# Reading an antibody interface with a bacterial DUF1902 protein

Let me begin with a glutamate. It sat on a strand of our target, a bacterial DUF1902 domain-containing protein, within reach of both chains of an antibody Fv. Everything I say about binding rests on computed assessments of predicted structures, with nothing measured.

Here was the target: MEYVVTIAWDGEANVWTASSDDVKGLVLEAGSIDALMERVRHAVPELLTLNKQNTDDRTVLHFYIEKSERMYA

And here was the starting Fv: VH: EVQLVQSGAEVKKPGASVKVSCKASGYNLLKARIHWVRQAPGQGLEWIGGIAPLLDYTFYRRKFQGRVTMTADTSTSTVYMELSSLRSEDTAVYYCARALVQEPQYWDYWGQGTLVTVSS VL: DVQVTQSPSSLSASVGDRVTITCRSSQSYSPSPGFVSISWYLHKPGKAPQLLIYEVSKRASGVPDRFSGSGSGTDFTLTISSLQPEDFATYYCQQSYGTRFTFGQGTKVEIK

Predicted starting complex, target first:
């Protein structure tokens, strides 16, 4: 089973955020992408179990990282 | 029946700390996110932060970062919010509110509120 | 900081009136619209806030169908189709953005 996690920069709060349409209730933040991905890896199994979603040794997390900036700000 | 019961009113001096409790009954605290909201006299609602015990995760509004600590004791189904370095502008009614971990925007149950008064 | 502005700050209306309250975010969201949500709360003196609408347009359990929510982008609306005497209260929009939340300043609804 494959779950998509989107990582995006929150310029207002100055943190990276993680969310997912596939993992219900996944909403997390951290100061760095590495810290955030570690937090996501820890949280996803707990959420999948709580949601009664498939969680086995074949489960894959796909991370998509997005950041947009204004060129002349 | 889901219920959030908060600790009683507190009177504090400037510079002190206050620790407000929020005891949950009728649901598993591990399945919840608990948020804290305050309302100062004559003011609107202000979100302070929250805790998700299942995810071992706390999140605070930047304005309170460094002054607020939220903890959970799952054995007693109780969440705590501690606010330090109190000022007179921290006088407010403090509410806890529940969201299910899976529904972060759905805050369905609220505590009764705790009045914290900060005065000399 | 992301700010959420409600309009109007207060209003007076008669029982049976259609009432509309608006909520506007000070900033368009990045990265995605689905990461942002709007909720609406009713708050009466001496009581805890009560959720009316979450995720822009979904009514919370037990909320009468005269309450509806709509909107997209930065502009969101709470509508009370036929105001009842028990609807005298202050209404707050709440914007979620990631793990964070911001309340609007409130709209006091007084019944004439």
């Amino acid at each position: 089973m494959e779950y998509v996690v989107t990582i995006a920069w929150d310029g207002e709060a100055n943190v990276w955020t993680a969310s997912s349409d596939d993992v219900k209730g996944l909403v997390l933040e951290a100061g760095s992408i590495d810290a955030l991905m570690e937090r996501v890896r820890h949280a996803v199994p707990e959420l999948l179990t709580l949601n009664k979603q498939n969680t086995d040794d074949r489960t894959v997390l796909h991370f998509y990282i997005e950041k947009s900036e204004r060129m002349y700000a | 029946e889901v219920q959030l019961v908060q600790s009683g009113a507190e009177v504090k001096k400037p510079g002190a700390s206050v620790k407000v409790s929020c005891k949950a009954s009728g649901y598993n605290l591990l399945k919840a996110r608990i948020h804290w909201v305050r309302q100062a006299p004559g003011q609107g609602l202000e979100w302070i932060g929250g805790i998700a015990p299942l995810l071992d995760y706390t999140f605070y509004r930047r304005k309170f970062q460094g002054r607020v600590t939220m903890t959970a004791d799952t054995s007693t189904s109780t969440v705590y919010m501690e606010l330090s370095s109190l000022r007179s502008e921290d006088t407010a009614v403090y509410y806890c509110a529940r969201a299910l971990v899976q529904e972060p925007q759905y805050w369905d149950y609220w505590g009764q509120g705790t009045l914290v008064t900060v005065s000399s | 900081d992301v700010q959420v502005t409600q309009s109007p700050s207060s209003l007076s209306a008669s029982v049976g009136d259609r009432v509309t309250i608006t909520c506007r975010s000070s900033q368009s969201y990045s990265p995605s619209p689905g990461f942002v949500s709007i909720s609406w709360y009713l708050h009466k003196p001496g009581k805890a806030p009560q959720l009316l609408i979450y995720e822009v347009s979904k009514r919370a359990s037990g909320v009468p169908d005269r309450f509806s929510g709509s909107g997209s982008g930065t502009d969101f609306t709470l509508t009370i189709s036929s105001l009842q005497p028990e609807d005298f209260a202050t209404y707050y929009c709440q914007q979620s953005y990631g793990t964070r939340f911001t309340f609007g300043q409130g709209t006091k609804v007084e019944i004439k």

I'll mark heavy and light chain residues H: and L:, numbered sequentially along each chain, and leave target residues unprefixed. Each design was built on the running best, and only improvements were carried forward.

## L:Y97K

In CDR-L3, L:Tyr97 lay against Asp10 and hydrogen-bonded to it. Judged against the starting design, L:Y97K conferred improved predicted binding, and was carried forward. The lysine formed a salt bridge with Asp10, so a positive charge probably suited this acidic spot.

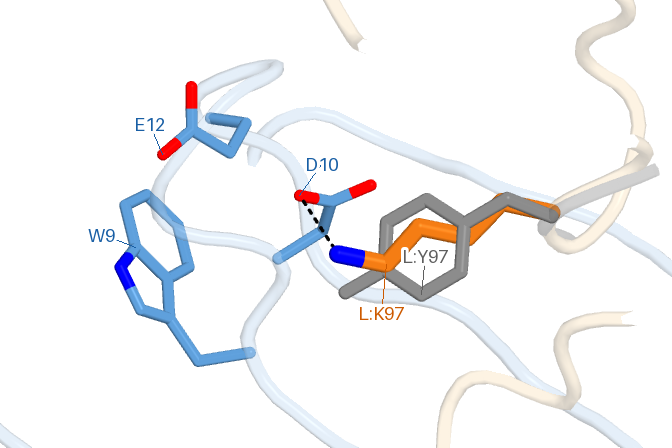
L:Y97K is shown near Trp9, Asp10 and Glu12, with the old side chain gray, the new one orange and target residues blue. Dashes in these pictures mark polar contacts in a single prediction; the text follows the consensus of the predictions, so the two can differ.

## L:R100F

Nearby, L:Arg100 rested on Ala13 and formed a salt bridge with Glu29. I'd call L:R100F a predicted loser for binding. The phenylalanine lay against Glu29, but a neutral ring presumably could not make up for the lost charge pair.

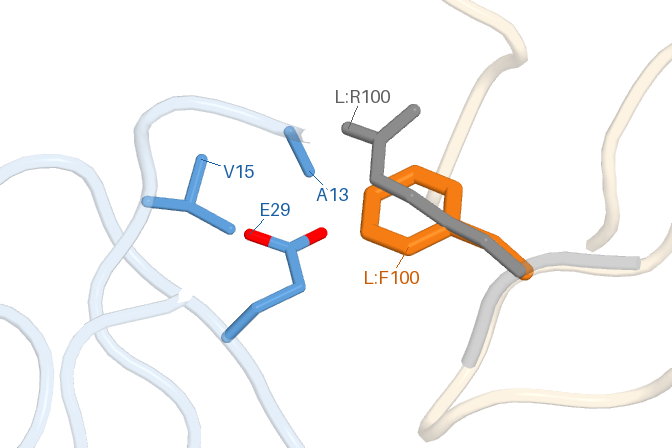
L:R100F is shown with Ala13, Val15 and Glu29.

## H:Q102Y

Over in CDR-H3, H:Gln102 touched Lys24 and Leu50. The model suggested that H:Q102Y left affinity lower than before. Tyrosine kept both contacts, but neighbouring H:Glu103 lost its salt bridge to Lys24, perhaps because the ring shifted the loop.

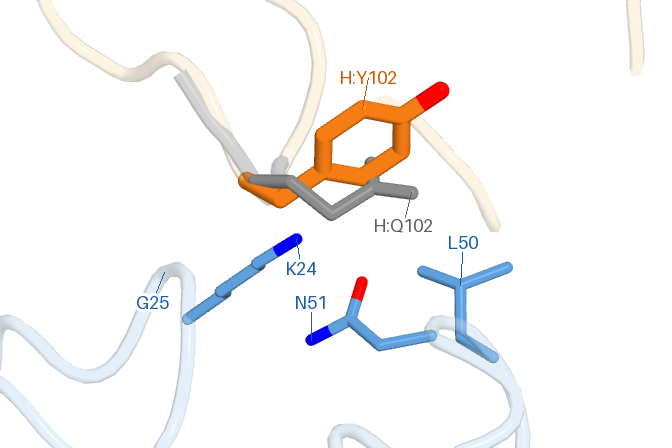
H:Q102Y is shown with Lys24, Gly25, Leu50 and Asn51.

## L:Q27N

L:Gln27, in CDR-L1, leaned on Glu12. The binder with L:Q27N matched the running best in predicted binding. The shorter asparagine hardly reached Glu12, which suggested that this contact contributed little.

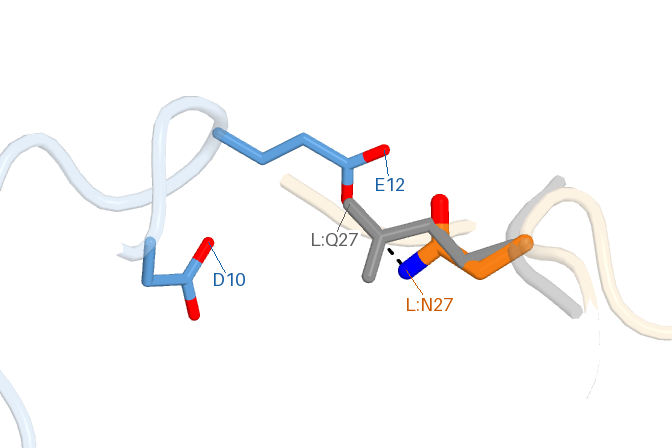
L:Q27N is shown with Asp10 and Glu12.

## H:V101A

H:Val101, in CDR-H3, sat against Leu50 on a target helix. Judged against the running best, H:V101A diminished predicted binding. Alanine only grazed Gly25, Leu47 and Leu50, and H:Gln102 slipped off Leu50, probably leaving this hydrophobic patch poorly covered.

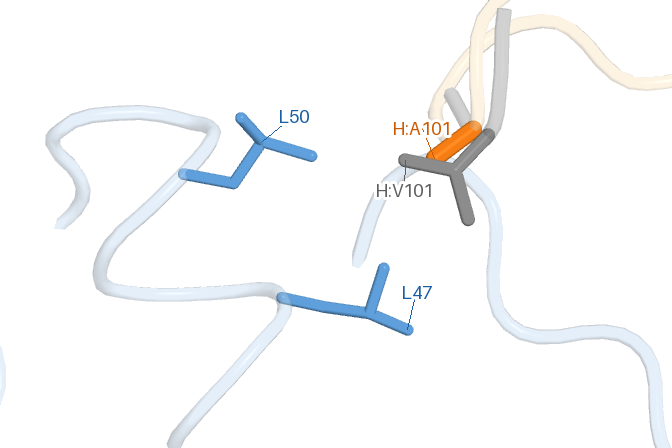
H:V101A is shown with Leu47 and Leu50.

## H:L54V

In CDR-H2, H:Leu54 met the helical residue Glu46. I'd call H:L54V a loser for modelled binding. Valine still touched Glu46, so the contacts did not explain the drop.

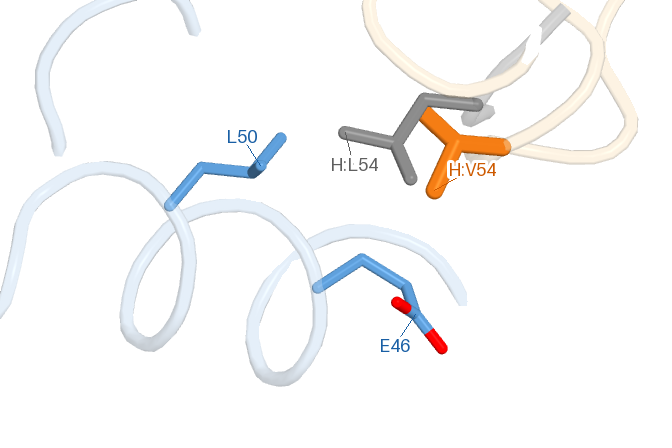
H:L54V is shown with Glu46 and Leu50.

## H:E103D

H:Glu103 reached from CDR-H3 to form a salt bridge with Lys24. The model suggested that H:E103D lowered affinity. Aspartate had the same charge but made no lasting contact, apparently falling short by a methylene group.

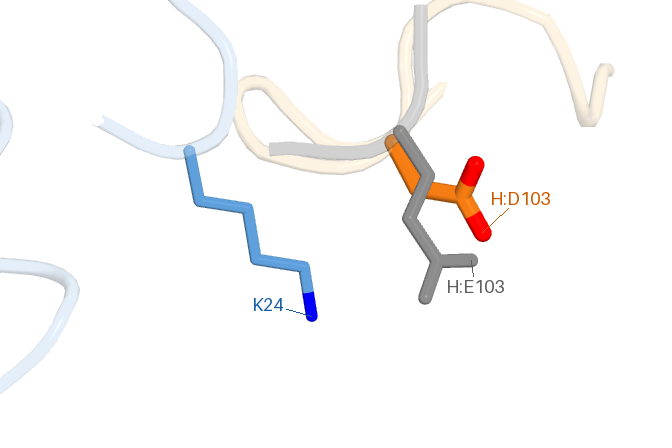
H:E103D is shown with Lys24.

## H:K31D

H:Lys31, in CDR-H1, lay against Leu50. The binder with H:K31D was predicted to outbind the running best, and took its place. Aspartate only brushed Leu50, so the contacts offered no explanation, although the charge reversal may have helped at longer range.

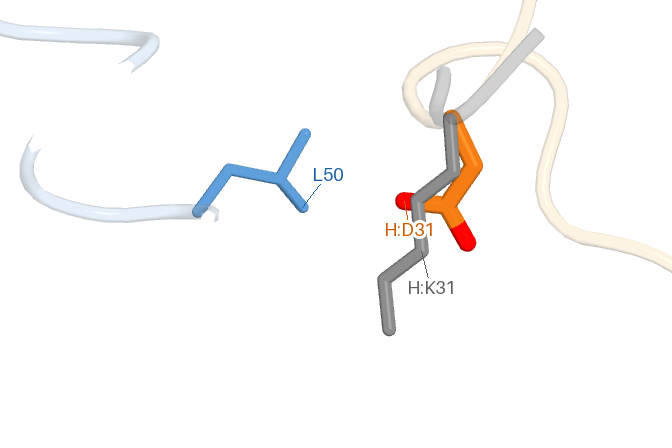
H:K31D is shown with Leu50.

## H:D31N, H:L54P and L:T99Y

Here H:Asp31 skimmed Leu50, H:Leu54 met Glu46, and L:Thr99 in CDR-L3 lay on Val27 and Leu28 while hydrogen-bonding to Glu29. Judged against the running best, H:D31N, H:L54P and L:T99Y together greatly diminished predicted binding.

Asparagine settled on Leu50, proline scarcely reached the helix, and tyrosine traded the Glu29 bond for one to the Val27 backbone. Meanwhile, H:Arg33 lost its own bond to that backbone, and H:Gln102 let go of Leu50 and Asn51. The tyrosine may have displaced the arginine, but I couldn't blame any single mutation.

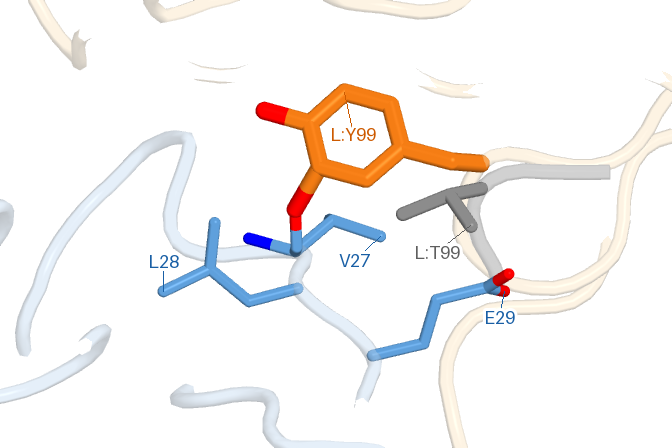
L:T99Y is shown with Val27, Leu28 and Glu29.

## L:G98L

L:Gly98, in CDR-L3, made only glancing contact with Val27. I'd call L:G98L a predicted loser for binding. Leucine reached Thr17, but H:Pro104 came away from Gly25, so the added bulk may have nudged the neighbouring loop.

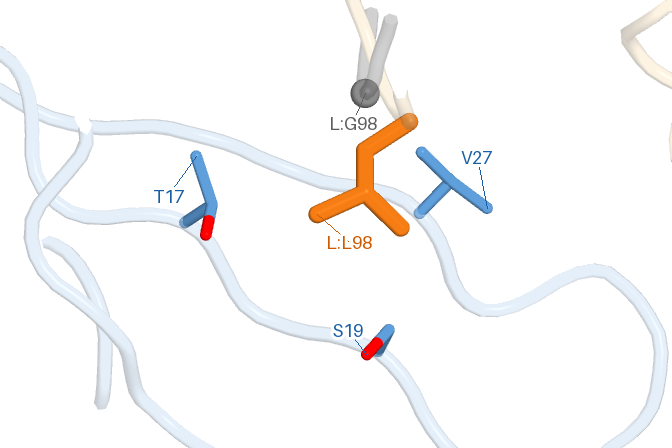
L:G98L is shown with Thr17, Ser19 and Val27.

## H:P104L

That same H:Pro104, in CDR-H3, rested on Gly25. The model suggested that H:P104L left affinity lower than before. Leucine touched Val27 instead, while H:Gln102 lost Leu50 and H:Glu103 lost its salt bridge. In this setting, the new contact apparently did not repay those losses.

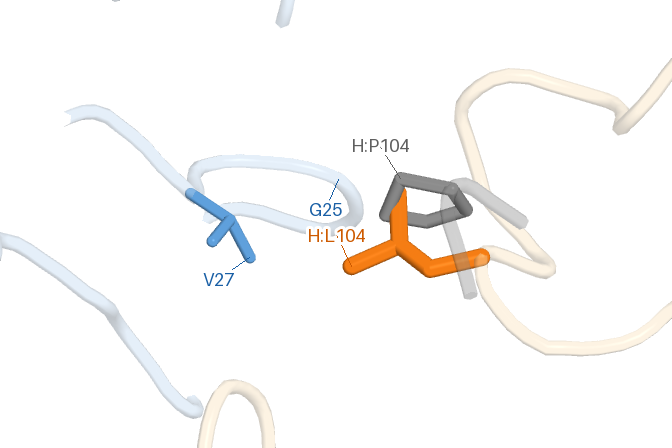
H:P104L is shown with Gly25 and Val27.

## L:Q27Y

By now L:Gln27 only grazed Glu12. The binder with L:Q27Y was predicted to match the running best. Tyrosine found no stable partner, again suggesting that this side chain mattered little.

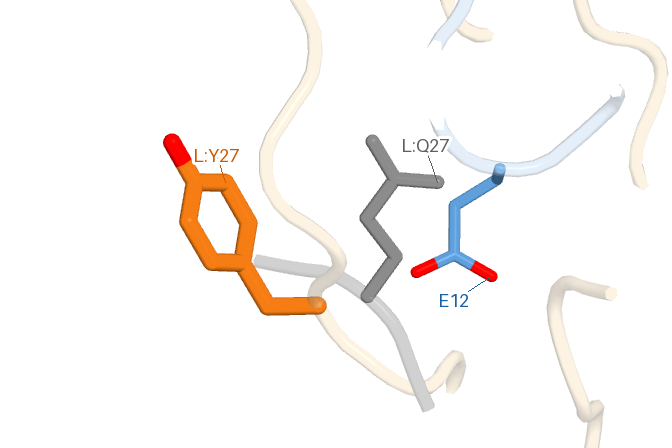
L:Q27Y is shown with Glu12.

## H:Y57W

H:Tyr57, in CDR-H2, lay against Leu28 and Arg39 and hydrogen-bonded to the Glu29 backbone. Judged against the running best, H:Y57W conferred essentially no change in predicted binding. Tryptophan kept only Leu28, so an aromatic ring on that leucine may have been what counted.

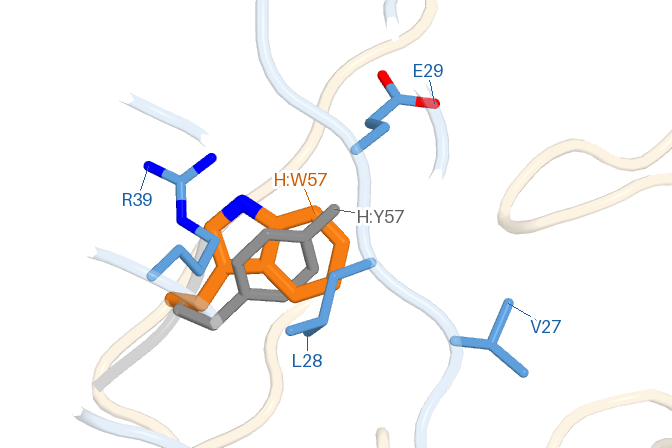
H:Y57W is shown with Val27, Leu28, Glu29 and Arg39.

## H:V101A, L:K97Q and L:T99P

H:Val101 touched Leu50, L:Lys97 paired with Asp10, and L:Thr99 lay along Val27 and Leu28, bonded to Glu29. I'd call H:V101A, L:K97Q and L:T99P together a heavy loser for predicted binding.

Alanine made only faint contacts, glutamine reduced the salt bridge to a hydrogen bond, and proline stayed on the strand without bonding to Glu29. H:V101A had already hurt alone, and the weakened polar contacts probably added to the cost, though I couldn't separate their shares.

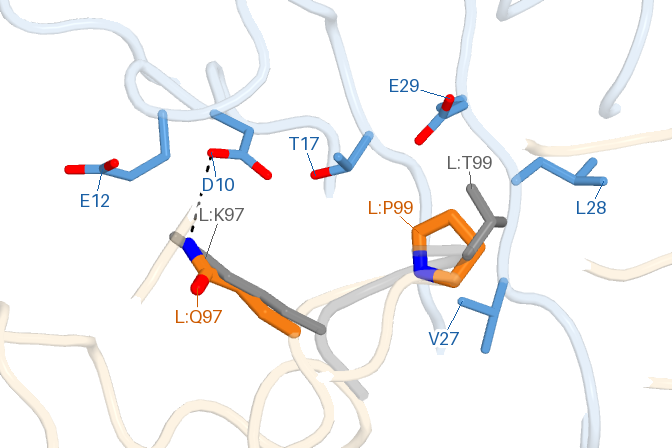
L:T99P and L:K97Q are shown with Asp10, Glu12, Thr17, Val27, Leu28 and Glu29.

## H:R33M

From CDR-H1, H:Arg33 hydrogen-bonded to the backbone of Gly25 and Val27. The binder with H:R33M was predicted to underperform the running best by a wide margin. Methionine, whose side chain cannot donate such bonds, made no lasting contact. H:Glu103 also lost its salt bridge and H:Pro104 left Gly25, so the arginine likely anchored this whole region.

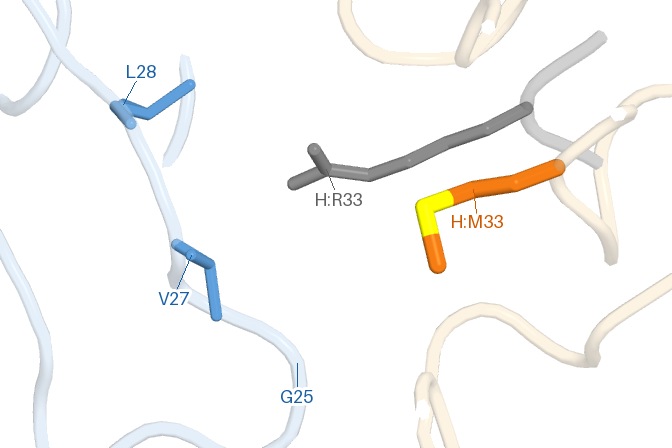
H:R33M is shown with Gly25, Val27 and Leu28.

## H:Y57F, H:P104L and L:F35G

H:Tyr57 contacted Leu28, Arg39 and the Glu29 backbone, H:Pro104 sat on Gly25, and L:Phe35 in CDR-L1 just brushed Ser19. Judged against the running best, H:Y57F, H:P104L and L:F35G together improved predicted binding, and all were carried forward.

Phenylalanine lay across Leu28, Glu29 and Arg39, leucine covered both Gly25 and Val27, and glycine had no steady partner. Elsewhere, L:Val2 and L:Ser26 engaged Glu12 and H:Asp31 met Leu50, although H:Gln102 left Leu50 and the H:Glu103 salt bridge broke.

Remember that H:P104L alone had fared worse. Removing the light chain's ring may have let the Fv settle differently, but the credit belonged to the combination.

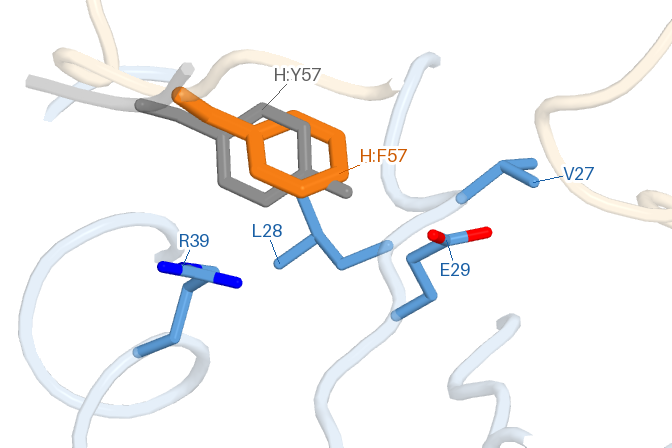
H:Y57F is shown with Val27, Leu28, Glu29 and Arg39.

## H:L55W

H:Leu55, in CDR-H2, nestled against Ala43 and Leu47. The model suggested that H:L55W left affinity far lower than before. Tryptophan kept both, added Leu28 and hydrogen-bonded to Glu46. Yet despite some gains in CDR-H3, H:Asp31 and H:Leu54 lost Leu50, and H:Phe57 lost Glu29. The large ring probably pushed its neighbours out of place.

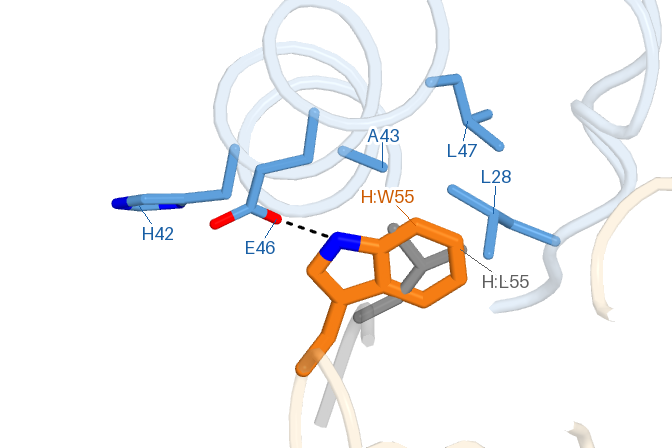
H:L55W is shown with Leu28, His42, Ala43, Glu46 and Leu47.

## H:L54I, H:L55I and H:F59G

Within CDR-H2, H:Leu54 touched Glu46 and Leu50, H:Leu55 touched Ala43 and Leu47, and H:Phe59 grazed Glu29. The binder with H:L54I, H:L55I and H:F59G was predicted to underperform the running best.

The isoleucines kept the leucines' contacts, H:Ile55 added Leu28, and glycine made no lasting contact. However, H:Phe57 lost Arg39, H:Val101 lost Leu50 and H:Leu104 lost Gly25. Altered branching or a looser backbone could have shifted the fit, but neither was tested alone.

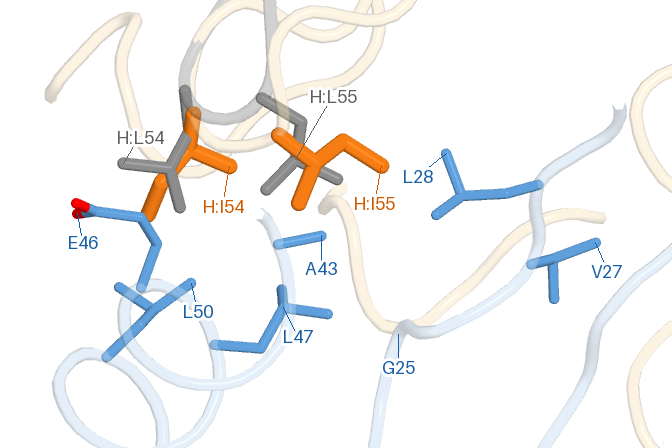
H:L55I and H:L54I are shown with target residues including Leu28, Ala43, Glu46, Leu47 and Leu50.

## What this target wanted

The best design overall carried L:Y97K, H:K31D, H:Y57F, H:P104L and L:F35G, and its predicted binding was far better than that of the start.

Here was its sequence: VH: EVQLVQSGAEVKKPGASVKVSCKASGYNLLDARIHWVRQAPGQGLEWIGGIAPLLDFTFYRRKFQGRVTMTADTSTSTVYMELSSLRSEDTAVYYCARALVQELQYWDYWGQGTLVTVSS VL: DVQVTQSPSSLSASVGDRVTITCRSSQSYSPSPGGVSISWYLHKPGKAPQLLIYEVSKRASGVPDRFSGSGSGTDFTLTISSLQPEDFATYYCQQSKGTRFTFGQGTKVEIK

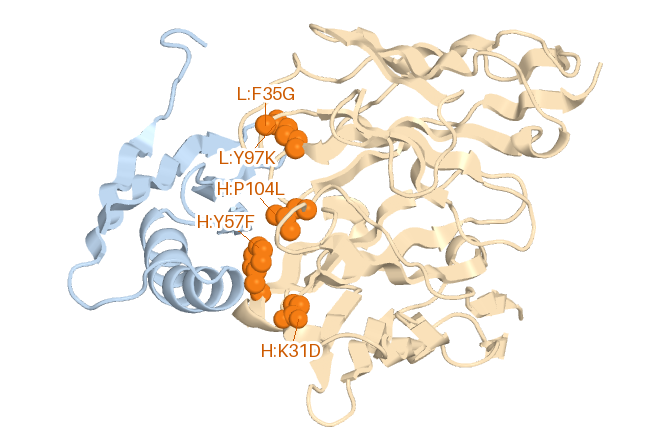
The final complex is shown with the target pale blue, the binder pale orange and side chains that differ from the start as orange spheres.

So what should you take home? The predictions favored arginine at H:33 to bond to the Gly25 and Val27 backbone, lysine at L:97 facing Asp10 and Glu12, and arginine at L:100 facing Glu29. Threonine at L:99 also bonded to Glu29, though it was only ever replaced alongside other mutations.

Against the helix and Leu28, they favored hydrophobic side chains of fitting size: leucines at H:54 and H:55, valine at H:101 and an aromatic ring at H:57. They preferred aspartate to lysine at H:31, glutamine to tyrosine at H:102, and glutamate to aspartate at H:103, although the best design did without the Lys24 salt bridge. Position L:27 was tolerant, while leucine at H:104 was favored only together with H:Y57F and L:F35G.

Finally, the predictions argued against removing the positively charged anchors, shrinking H:54 or H:101, and adding bulk at H:55 or L:98, where new contacts came at the expense of existing ones.